# Nanobody replacements against a Streptomyces MafI family immunity protein

The target, a MafI family immunity protein from an unclassified Streptomyces: MTVRLWNQTCDHLDAARAQLTGLPDIDLSATMEFLEHNELGLAFDCLVDLGDDLDLPLSFWQHLDRAAREMRLYSDALHKPHLTAADFCRHQLSAASERE

The starting nanobody, numbered sequentially along its chain: EVQLVESGGGLVQPGGSLRLSCAASGRTSIIYATGWFRQAPGQEREFVALIRKSRGRTDYSDSAKGRFTISRDNAKNTVYLQMNSLKPEDTGVYFCAAKIRKISEFEYWGQGTQVTVSS

Predicted complex (target, then binder):
């Protein structure tokens, strides 16, 4: 069960990353390295940081929200380092939902 | 896992220019942003400039705006600080620093390079 949830989390993070591919002046090297080394919390943080300055579609934030829920970043005190990025993701998801 | 090495400091007259370099090595792909800080004798370390790896956005302190330019050469993993119209107040040790997340402390620091502006 844990391995399957990990694969789903990675798929969501990779789907969010894919939406940034080809955008001008976006550097994905940190995201790719974190995904390759199975550092999914850091990959999430990196993707949130990249999305902060962009006008991205709802689906981008929906993928990040799914990953955050599966990793329990919203409510698990043991994941404190990611809490600020998770809070930002929730706010961006709400904002994107209102536009779409 | 990231090492930073500054160079380019020295002695310069008021009104002169210097270009500082910050070469990064190790796990450089994880860097979100690189910046410059300085510390004058008897003073606290202060922010000078920041450049983001993605989209190359820059931020400057009020004292640096209009005189200093931060730039990045991705191929060399090097960040530069071009300092023009130097004043004695710019004297200090200049540190390169890097962070891996937008909202985090700067985690990686160089050893510093001395800049002295005097006649």
């Amino acid at each position: 069960m844990t391995v399957r949830l990990w694969n789903q989390t990675c798929d969501h993070l990779d789907a969010a990353r894919a939406q940034l591919t080809g955008l001008p002046d976006i550097d994905l090297s940190a995201t790719m390295e974190f995904l390759e080394h199975n550092e999914l919390g850091l990959a999430f943080d990196c993707l949130v940081d990249l999305g902060d300055d962009l006008d991205l579609p709802l689906s981008f934030w929906q993928h990040l929200d799914r990953a955050a829920r599966e990793m329990r970043l919203y409510s698990d005190a043991l994941h404190k380092p990611h809490l600020t990025a998770a809070d930002f993701c929730r706010h961006q998801l709400s904002a994107a939902s209102e536009r779409e | 896992e990231v090492q930073l090495v500054e160079s380019g400091g020295g002695l310069v007259q008021p009104g002169g220019s210097l270009r500082l370099s910050c070469a990064a090595s190790g796990r450089t792909s994880i860097i979100y942003a690189t910046g410059w800080f300085r510390q004058a004798p008897g003073q606290e370390r202060e922010f000078v400039a920041l450049i983001r790896k993605s989209r190359g956005r820059t931020d400057y302190s009020d004292s640096a705006k209009g005189r200093f330019t931060i730039s990045r050469d991705n191929a060399k993993n090097t960040v530069y600080l071009q300092m023009n119209s130097l004043k004695p107040e710019d004297t200090g040790v200049y540190f390169c620093a890097a962070k891996i997340r937008k909202i985090s402390e700067f985690e990686y620091w160089g050893q510093g390079t001395q800049v002295t502006v005097s006649s």

All structures and outcomes here were computed, with each verdict resting on a predicted interface score and not on an experiment.

## Arg101Met

Arg101Met, in CDR3, was predicted to bind far more weakly than the starting design, which remained the reference (the best design so far). Arg101 had packed against target Asp45 and formed a salt bridge with it. Methionine is also long but carries no charge, which may explain why the mutant could not be placed reliably.

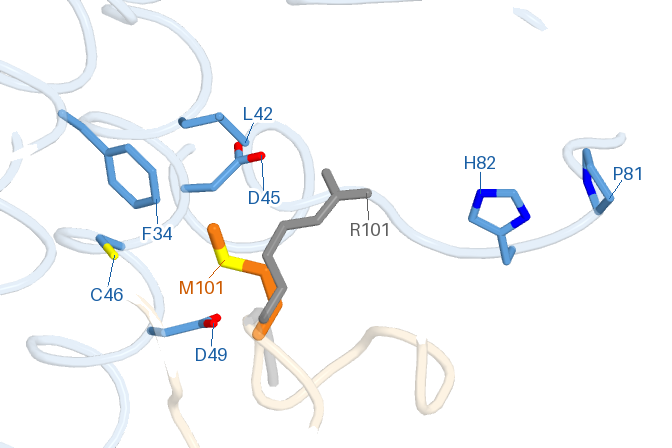
Arg101Met near target Asp45 and Asp49, with the old side chain gray, the new one orange and target residues blue. These views use one predicted model apiece and draw its polar contacts as dashes; the text counts only contacts that most of the models share.

## Ser29Arg

Ser29Arg, in CDR1, was predicted to strengthen binding and became the reference. The serine had hydrogen-bonded to target Glu33. Arginine kept the backbone hydrogen bond to target Ala30 and formed salt bridges with Glu33 and Glu36, so its reach and charge appeared to suit this acidic helix. Elsewhere, binder Lys102 gained a salt bridge to target Asp53, while binder Lys53 lost its own to target Asp27.

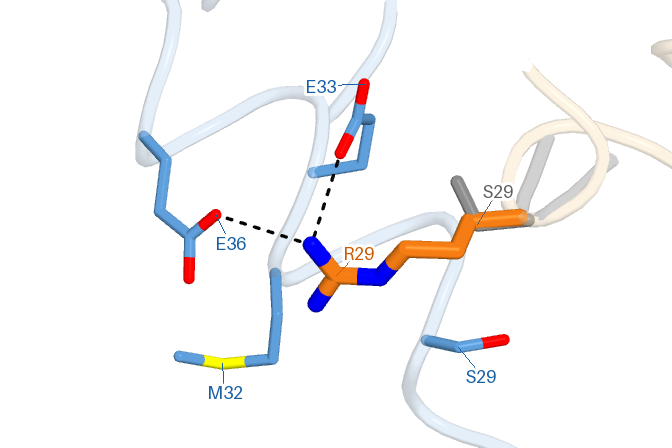
Ser29Arg beside target Glu33 and Glu36.

## Arg29Gly/Arg52Gly

With Arg29Gly/Arg52Gly, the modelled interaction got much weaker, and no dependable pose emerged. Glycine could replace neither the CDR1 salt bridges nor the one from Arg52, in CDR2, to target Asp53. Either loss, or the added loop flexibility, could have been responsible.

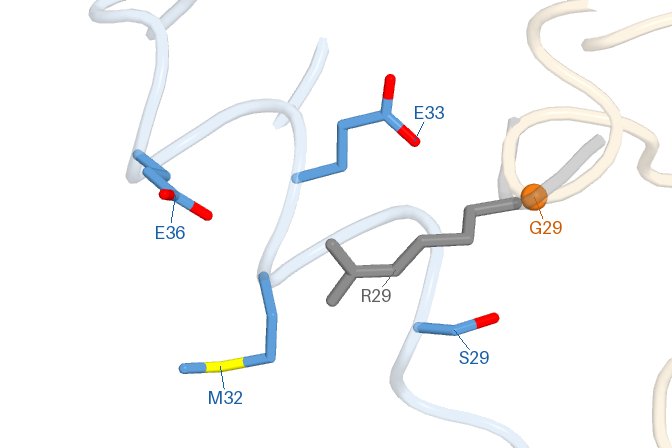
Arg29Gly with target Glu33 and Glu36.

## Arg29Pro/Arg55His/Arg57Phe

Arg29Pro/Arg55His/Arg57Phe was far inferior by the score, and its position on the target was uncertain. In CDR2, Arg55 had lain against target Asp25 and Ile26, and Arg57 had paired with target Asp53. The mutant shed much of its positive charge, and proline also restricts the backbone, so no single cause stood out.

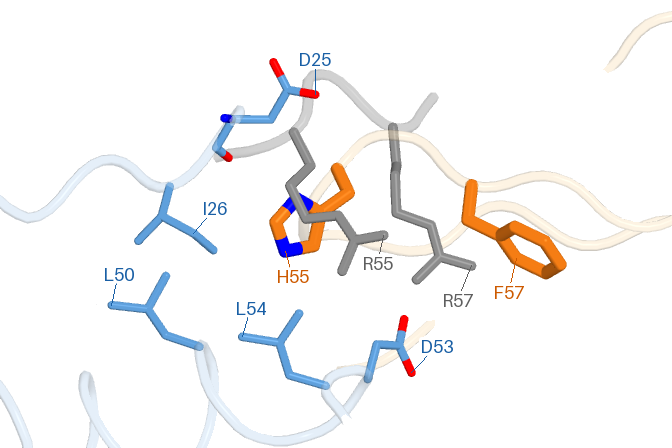
Arg55His and Arg57Phe near target Asp25, Ile26 and Asp53.

## Arg29Trp/Tyr32Phe/Ile103Ser

Predicted binding weakened sharply with Arg29Trp/Tyr32Phe/Ile103Ser, which gave no trustworthy complex. Tyr32 in CDR1 had only grazed target Asp49, and Ile103 in CDR3 had no consistent partner. Exchanging the salt-bridging Arg29 for a bulky neutral ring was therefore the likeliest cause, though it was not isolated.

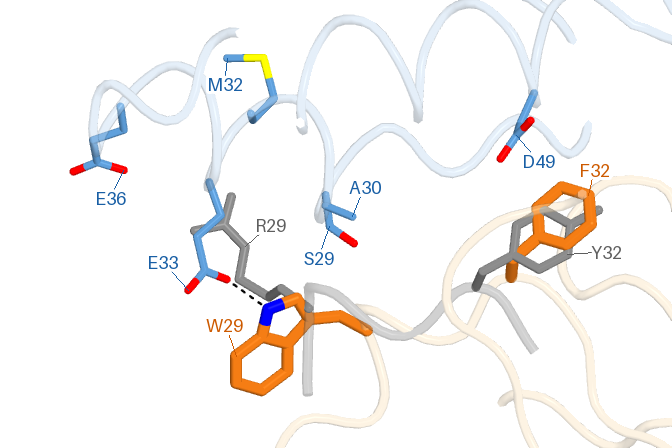
Arg29Trp and Tyr32Phe with target Glu33, Glu36 and Asp49.

## Arg101Val

Arg101Val was predicted to weaken binding. Valine still packed against target Asp45, but could not form the salt bridges that arginine made with Asp45 and Asp49 in this reference. Some CDR2 hydrogen bonds also disappeared. As with methionine, the missing charge seemed important, although the contacts did not explain why valine cost less.

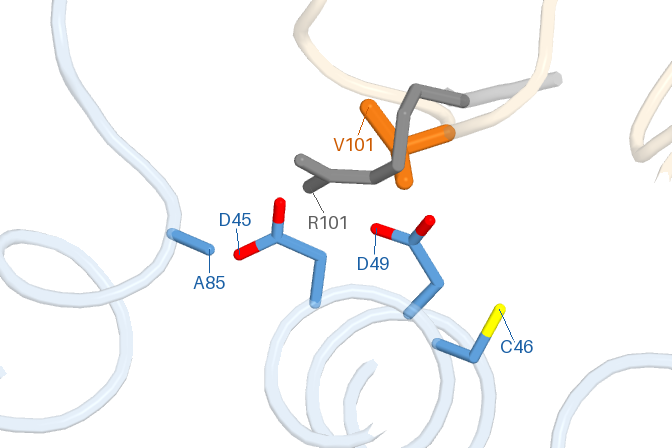
Arg101Val near target Asp45 and Asp49.

## Arg27Tyr/Arg29Asn

The Arg27Tyr/Arg29Asn mutant was predicted to bind much more weakly and could not be positioned with confidence. Arg27, in CDR1, had formed salt bridges with target Glu33 and Glu39, complementing those of Arg29. Neutral hydrogen-bonding groups were apparently poor substitutes for this pair of charges.

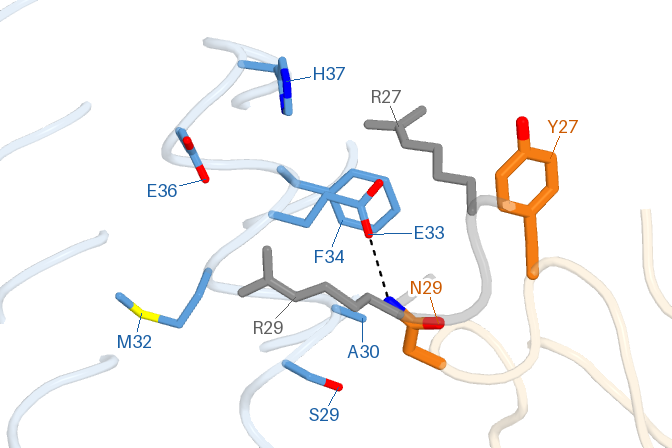
Arg27Tyr and Arg29Asn facing target Glu33, Phe34 and Glu36.

## Ser54Asp/Gly56Val

Ser54Asp/Gly56Val, in CDR2, was superior by the score and was carried forward. Ser54 had hydrogen-bonded to the backbone of target Asp25 and Asp27. The new aspartate bonded to Asp27 backbone to backbone and packed against target Leu50. Val56 brushed target Asp25, where glycine had made no lasting contact, and binder Arg55 moved from Asp25 onto Leu50 and Asp53.

Adding an acid beside an acidic surface would normally be unfavorable, so the gain may have come from a better-seated loop. Neither replacement could be credited alone.

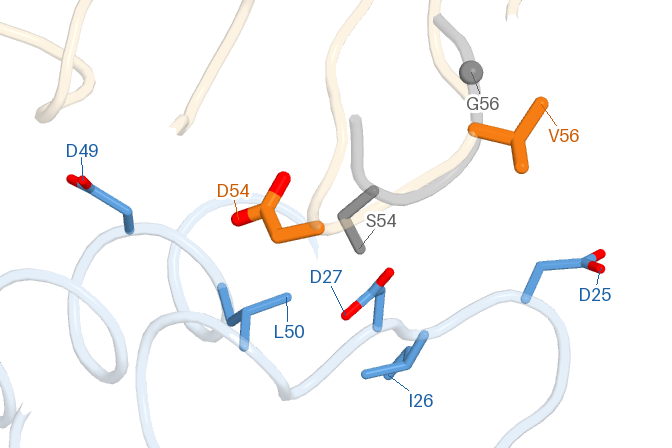
Ser54Asp and Gly56Val beside target Asp25, Asp27 and Leu50.

## Tyr32Phe/Lys53His/Ile103Leu

The modelled interaction got stronger with Tyr32Phe/Lys53His/Ile103Leu, which became the reference. Phe32 rested against target Asp49, which tyrosine had only skimmed. Leu103 packed on target Phe88, whereas isoleucine had just reached target Thr84. In CDR2, His53 gave up the lysine's hydrogen bond to target Ser29 and lightly touched Asp27. Closer packing plausibly outweighed that loss, but the individual contributions were unknown.

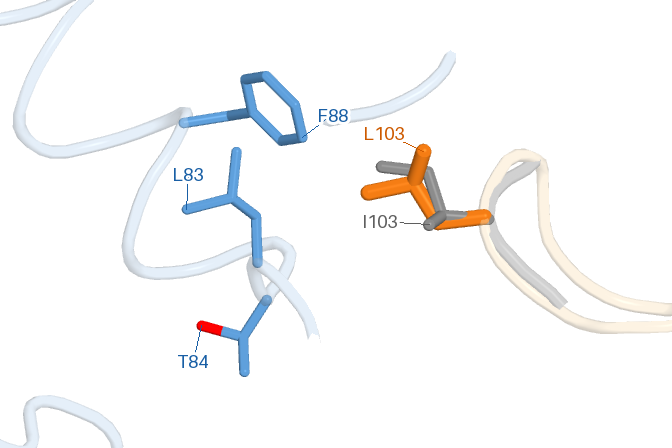
Ile103Leu near target Leu83, Thr84 and Phe88.

## Asp54Asn/Arg101Tyr/Leu103Trp

Asp54Asn/Arg101Tyr/Leu103Trp was predicted to weaken binding greatly. Asn54 kept the aspartate's contacts and added a hydrogen bond to target Asp49, while Trp103 spread over target Val48, Asp49, Ala85 and Phe88. However, Tyr101 lacked the salt bridge to target Asp45, and binder Lys102 lost its backbone hydrogen bond to Asp49. The broader contact apparently did not make up for these losses in CDR3.

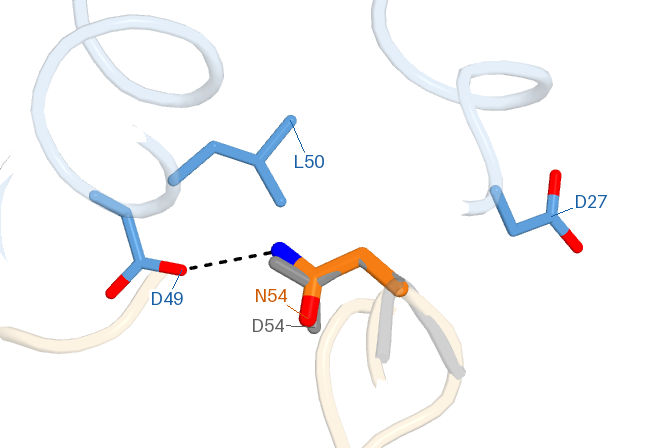
Asp54Asn with target Asp27, Asp49 and Leu50.

## Arg29Ser/Asp54Gln/Val56Gly

By the score, Arg29Ser/Asp54Gln/Val56Gly was far inferior to the reference. Binder Ser29 offered only a hydrogen bond to target Glu33 in place of salt bridges, and Gly56 no longer packed on target Asp25. Gln54 still reached target Asp27 and Leu50, but binder Arg55 came away from Leu50 and Leu103 from Phe88. The damage thus appeared to extend across all the binding loops.

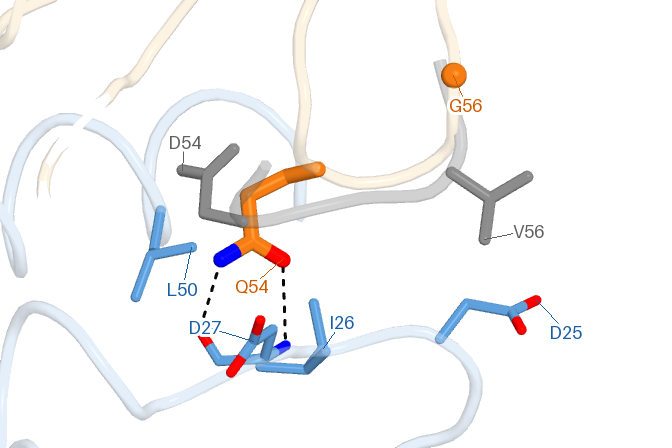
Asp54Gln and Val56Gly near target Asp25, Asp27 and Leu50.

## Asp54Gln

On its own, Asp54Gln made the modelled interaction much weaker. Glutamine kept the backbone hydrogen bond to target Asp27 but packed against Ala30 instead of Leu50. Binder Arg29 lost its bonds to target Ala30 and Glu36, and Val56 left target Asp25. The longer side chain may have disturbed the fit of both CDR1 and CDR2.

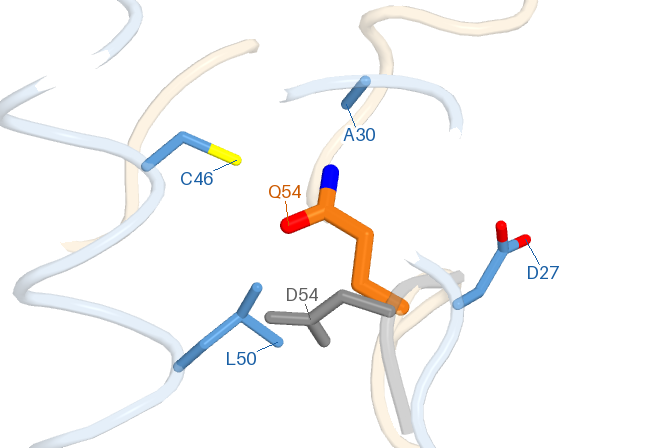
Asp54Gln among target Asp27, Ala30 and Leu50.

## Phe32Pro/Arg57Ser

Phe32Pro/Arg57Ser was predicted to bind far more weakly, with no credible pose. It removed both the ring that lay against target Asp49 and a salt bridge to target Asp53. Proline may also have distorted CDR1, and these effects could not be separated.

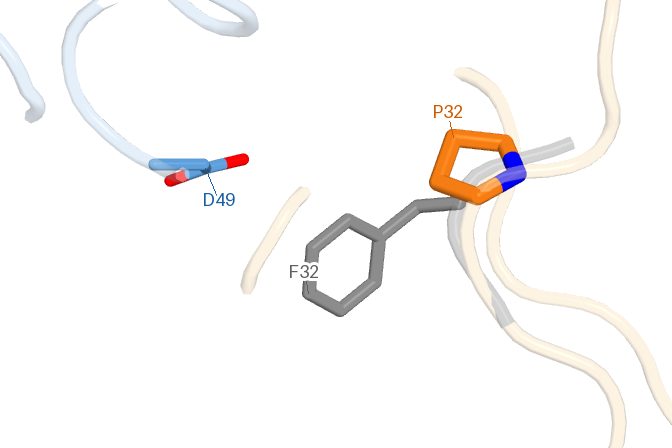
Phe32Pro near target Asp49, with the mutant laid onto the earlier design's pose.

## Arg29Gly

Arg29Gly alone was inferior by the score. Glycine made only glancing contact with target Ala30 and Glu33, and the salt bridges to Glu33 and Glu36 were gone. Binder Arg27, Arg55 and Leu103 also lost packing, suggesting that Arg29 helped to steady the whole interface. The penalty was smaller than for Arg29Gly/Arg52Gly, hinting that Arg52 mattered too, although the references differed.

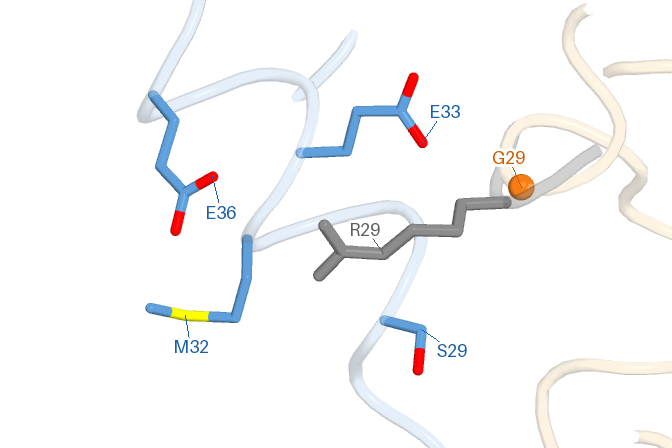
Arg29Gly next to target Ser29, Glu33 and Glu36.

## Arg29Asn/Asp54Val

A large weakening of binding was predicted for Arg29Asn/Asp54Val, and its pose was unreliable. Asparagine is too short and lacks the charge to pair with the target glutamates as arginine had. Valine's branching may also have strained CDR2 where Asp54 had met target Asp27 and Leu50.

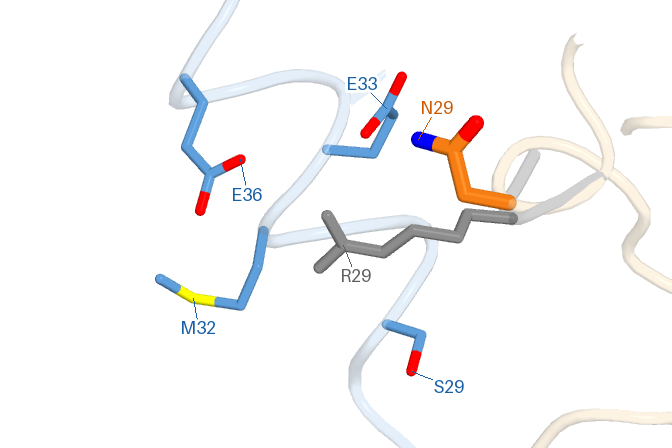
Arg29Asn near target Glu33 and Glu36, with the mutant superimposed on the earlier design's pose.

## Phe32Leu/Arg57Asn/Arg101Tyr

For Phe32Leu/Arg57Asn/Arg101Tyr, the modelled interaction became far weaker. Leu32 scarcely reached target Asp49, where phenylalanine had packed, and Asn57 found no stable partner in place of target Asp53. Tyr101 again lay against target Asp45 without a salt bridge. The lost charge pairs offered a likely explanation, perhaps compounded by looser packing.

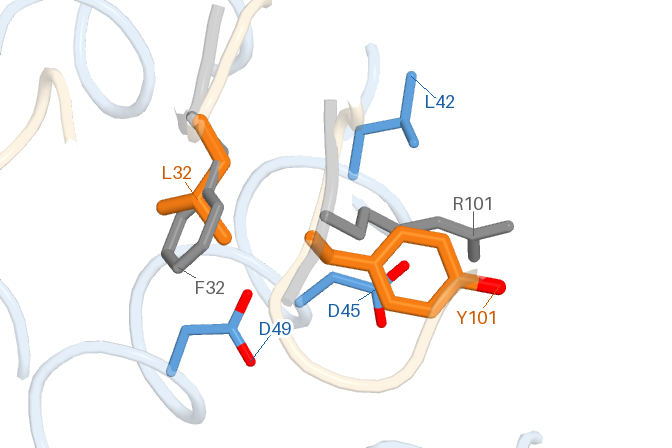
Phe32Leu and Arg101Tyr with target Leu42, Asp45 and Asp49.

## Asp54Leu/Arg101Thr

Asp54Leu/Arg101Thr proved far inferior by the score and yielded no convincing complex. Threonine could not keep the salt bridge to target Asp45. Leucine might seem a natural partner for target Leu50, but any benefit was not apparent in this combination.

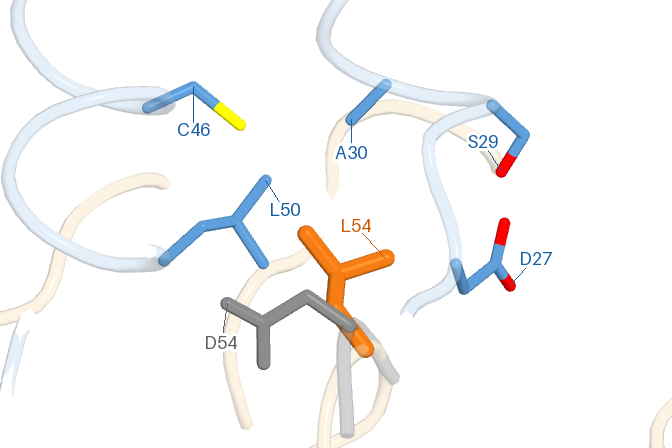
Asp54Leu near target Asp27, Ala30 and Leu50.

## Arg52Leu/Arg55Met/Arg57Leu

Arg52Leu/Arg55Met/Arg57Leu was predicted to weaken binding severely, leaving the pose unresolved. Each of these arginines had formed a salt bridge with target Asp53, and Arg55 had also packed on Leu50. Hydrophobic side chains could imitate the packing, but probably left that acid without a partner.

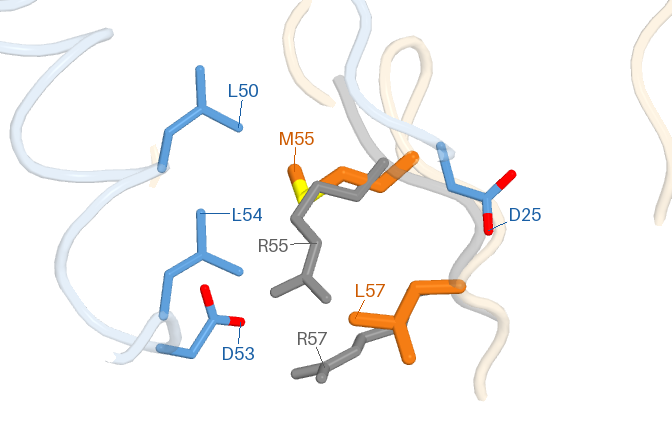
Arg55Met and Arg57Leu near target Leu50 and Asp53, with the mutant overlaid on the earlier design's pose.

## The final design

The best design overall: EVQLVESGGGLVQPGGSLRLSCAASGRTRIIFATGWFRQAPGQEREFVALIRHDRVRTDYSDSAKGRFTISRDNAKNTVYLQMNSLKPEDTGVYFCAAKIRKLSEFEYWGQGTQVTVSS

It carried Ser29Arg/Tyr32Phe/Lys53His/Ser54Asp/Gly56Val/Ile103Leu and was predicted to bind far more tightly than the starting nanobody. Confidence in its modelled interface was moderate.

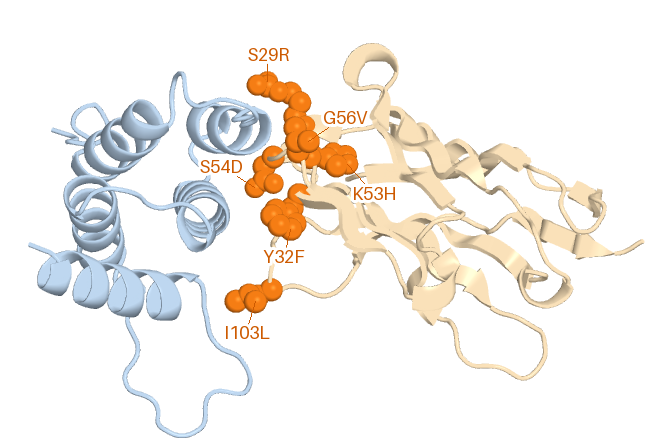
The final complex, with the target pale blue, the binder pale orange and side chains that differ from the start as orange spheres.

## What this target wants from a binder

Above all, the predictions favored long, positive side chains facing the target's acids. In CDR1, Arg27 and Arg29 paired with target Glu33, and with Glu39 and Glu36 respectively. In CDR2, Arg52, Arg55 and Arg57 converged on target Asp53. In CDR3, Arg101 met target Asp45 and Lys102 met target Asp52. Single replacements supported arginine directly at binder positions 29 and 101; the other charges were changed only in combinations or not at all.

Around these charges, the favored design packed binder Ile30 on target Phe34, Phe32 on Asp49, Val56 on Asp25 and Leu103 on Phe88, though none was tested alone. Binder position 54 was best served by a short aspartate, lying against target Leu50 and bonded through its backbone to target Asp27.

The predictions argued against trading interface arginines for neutral residues, whether small, polar or hydrophobic, and against glutamine at binder position 54. Extra bulk did not compensate in mutants that had given up a salt bridge.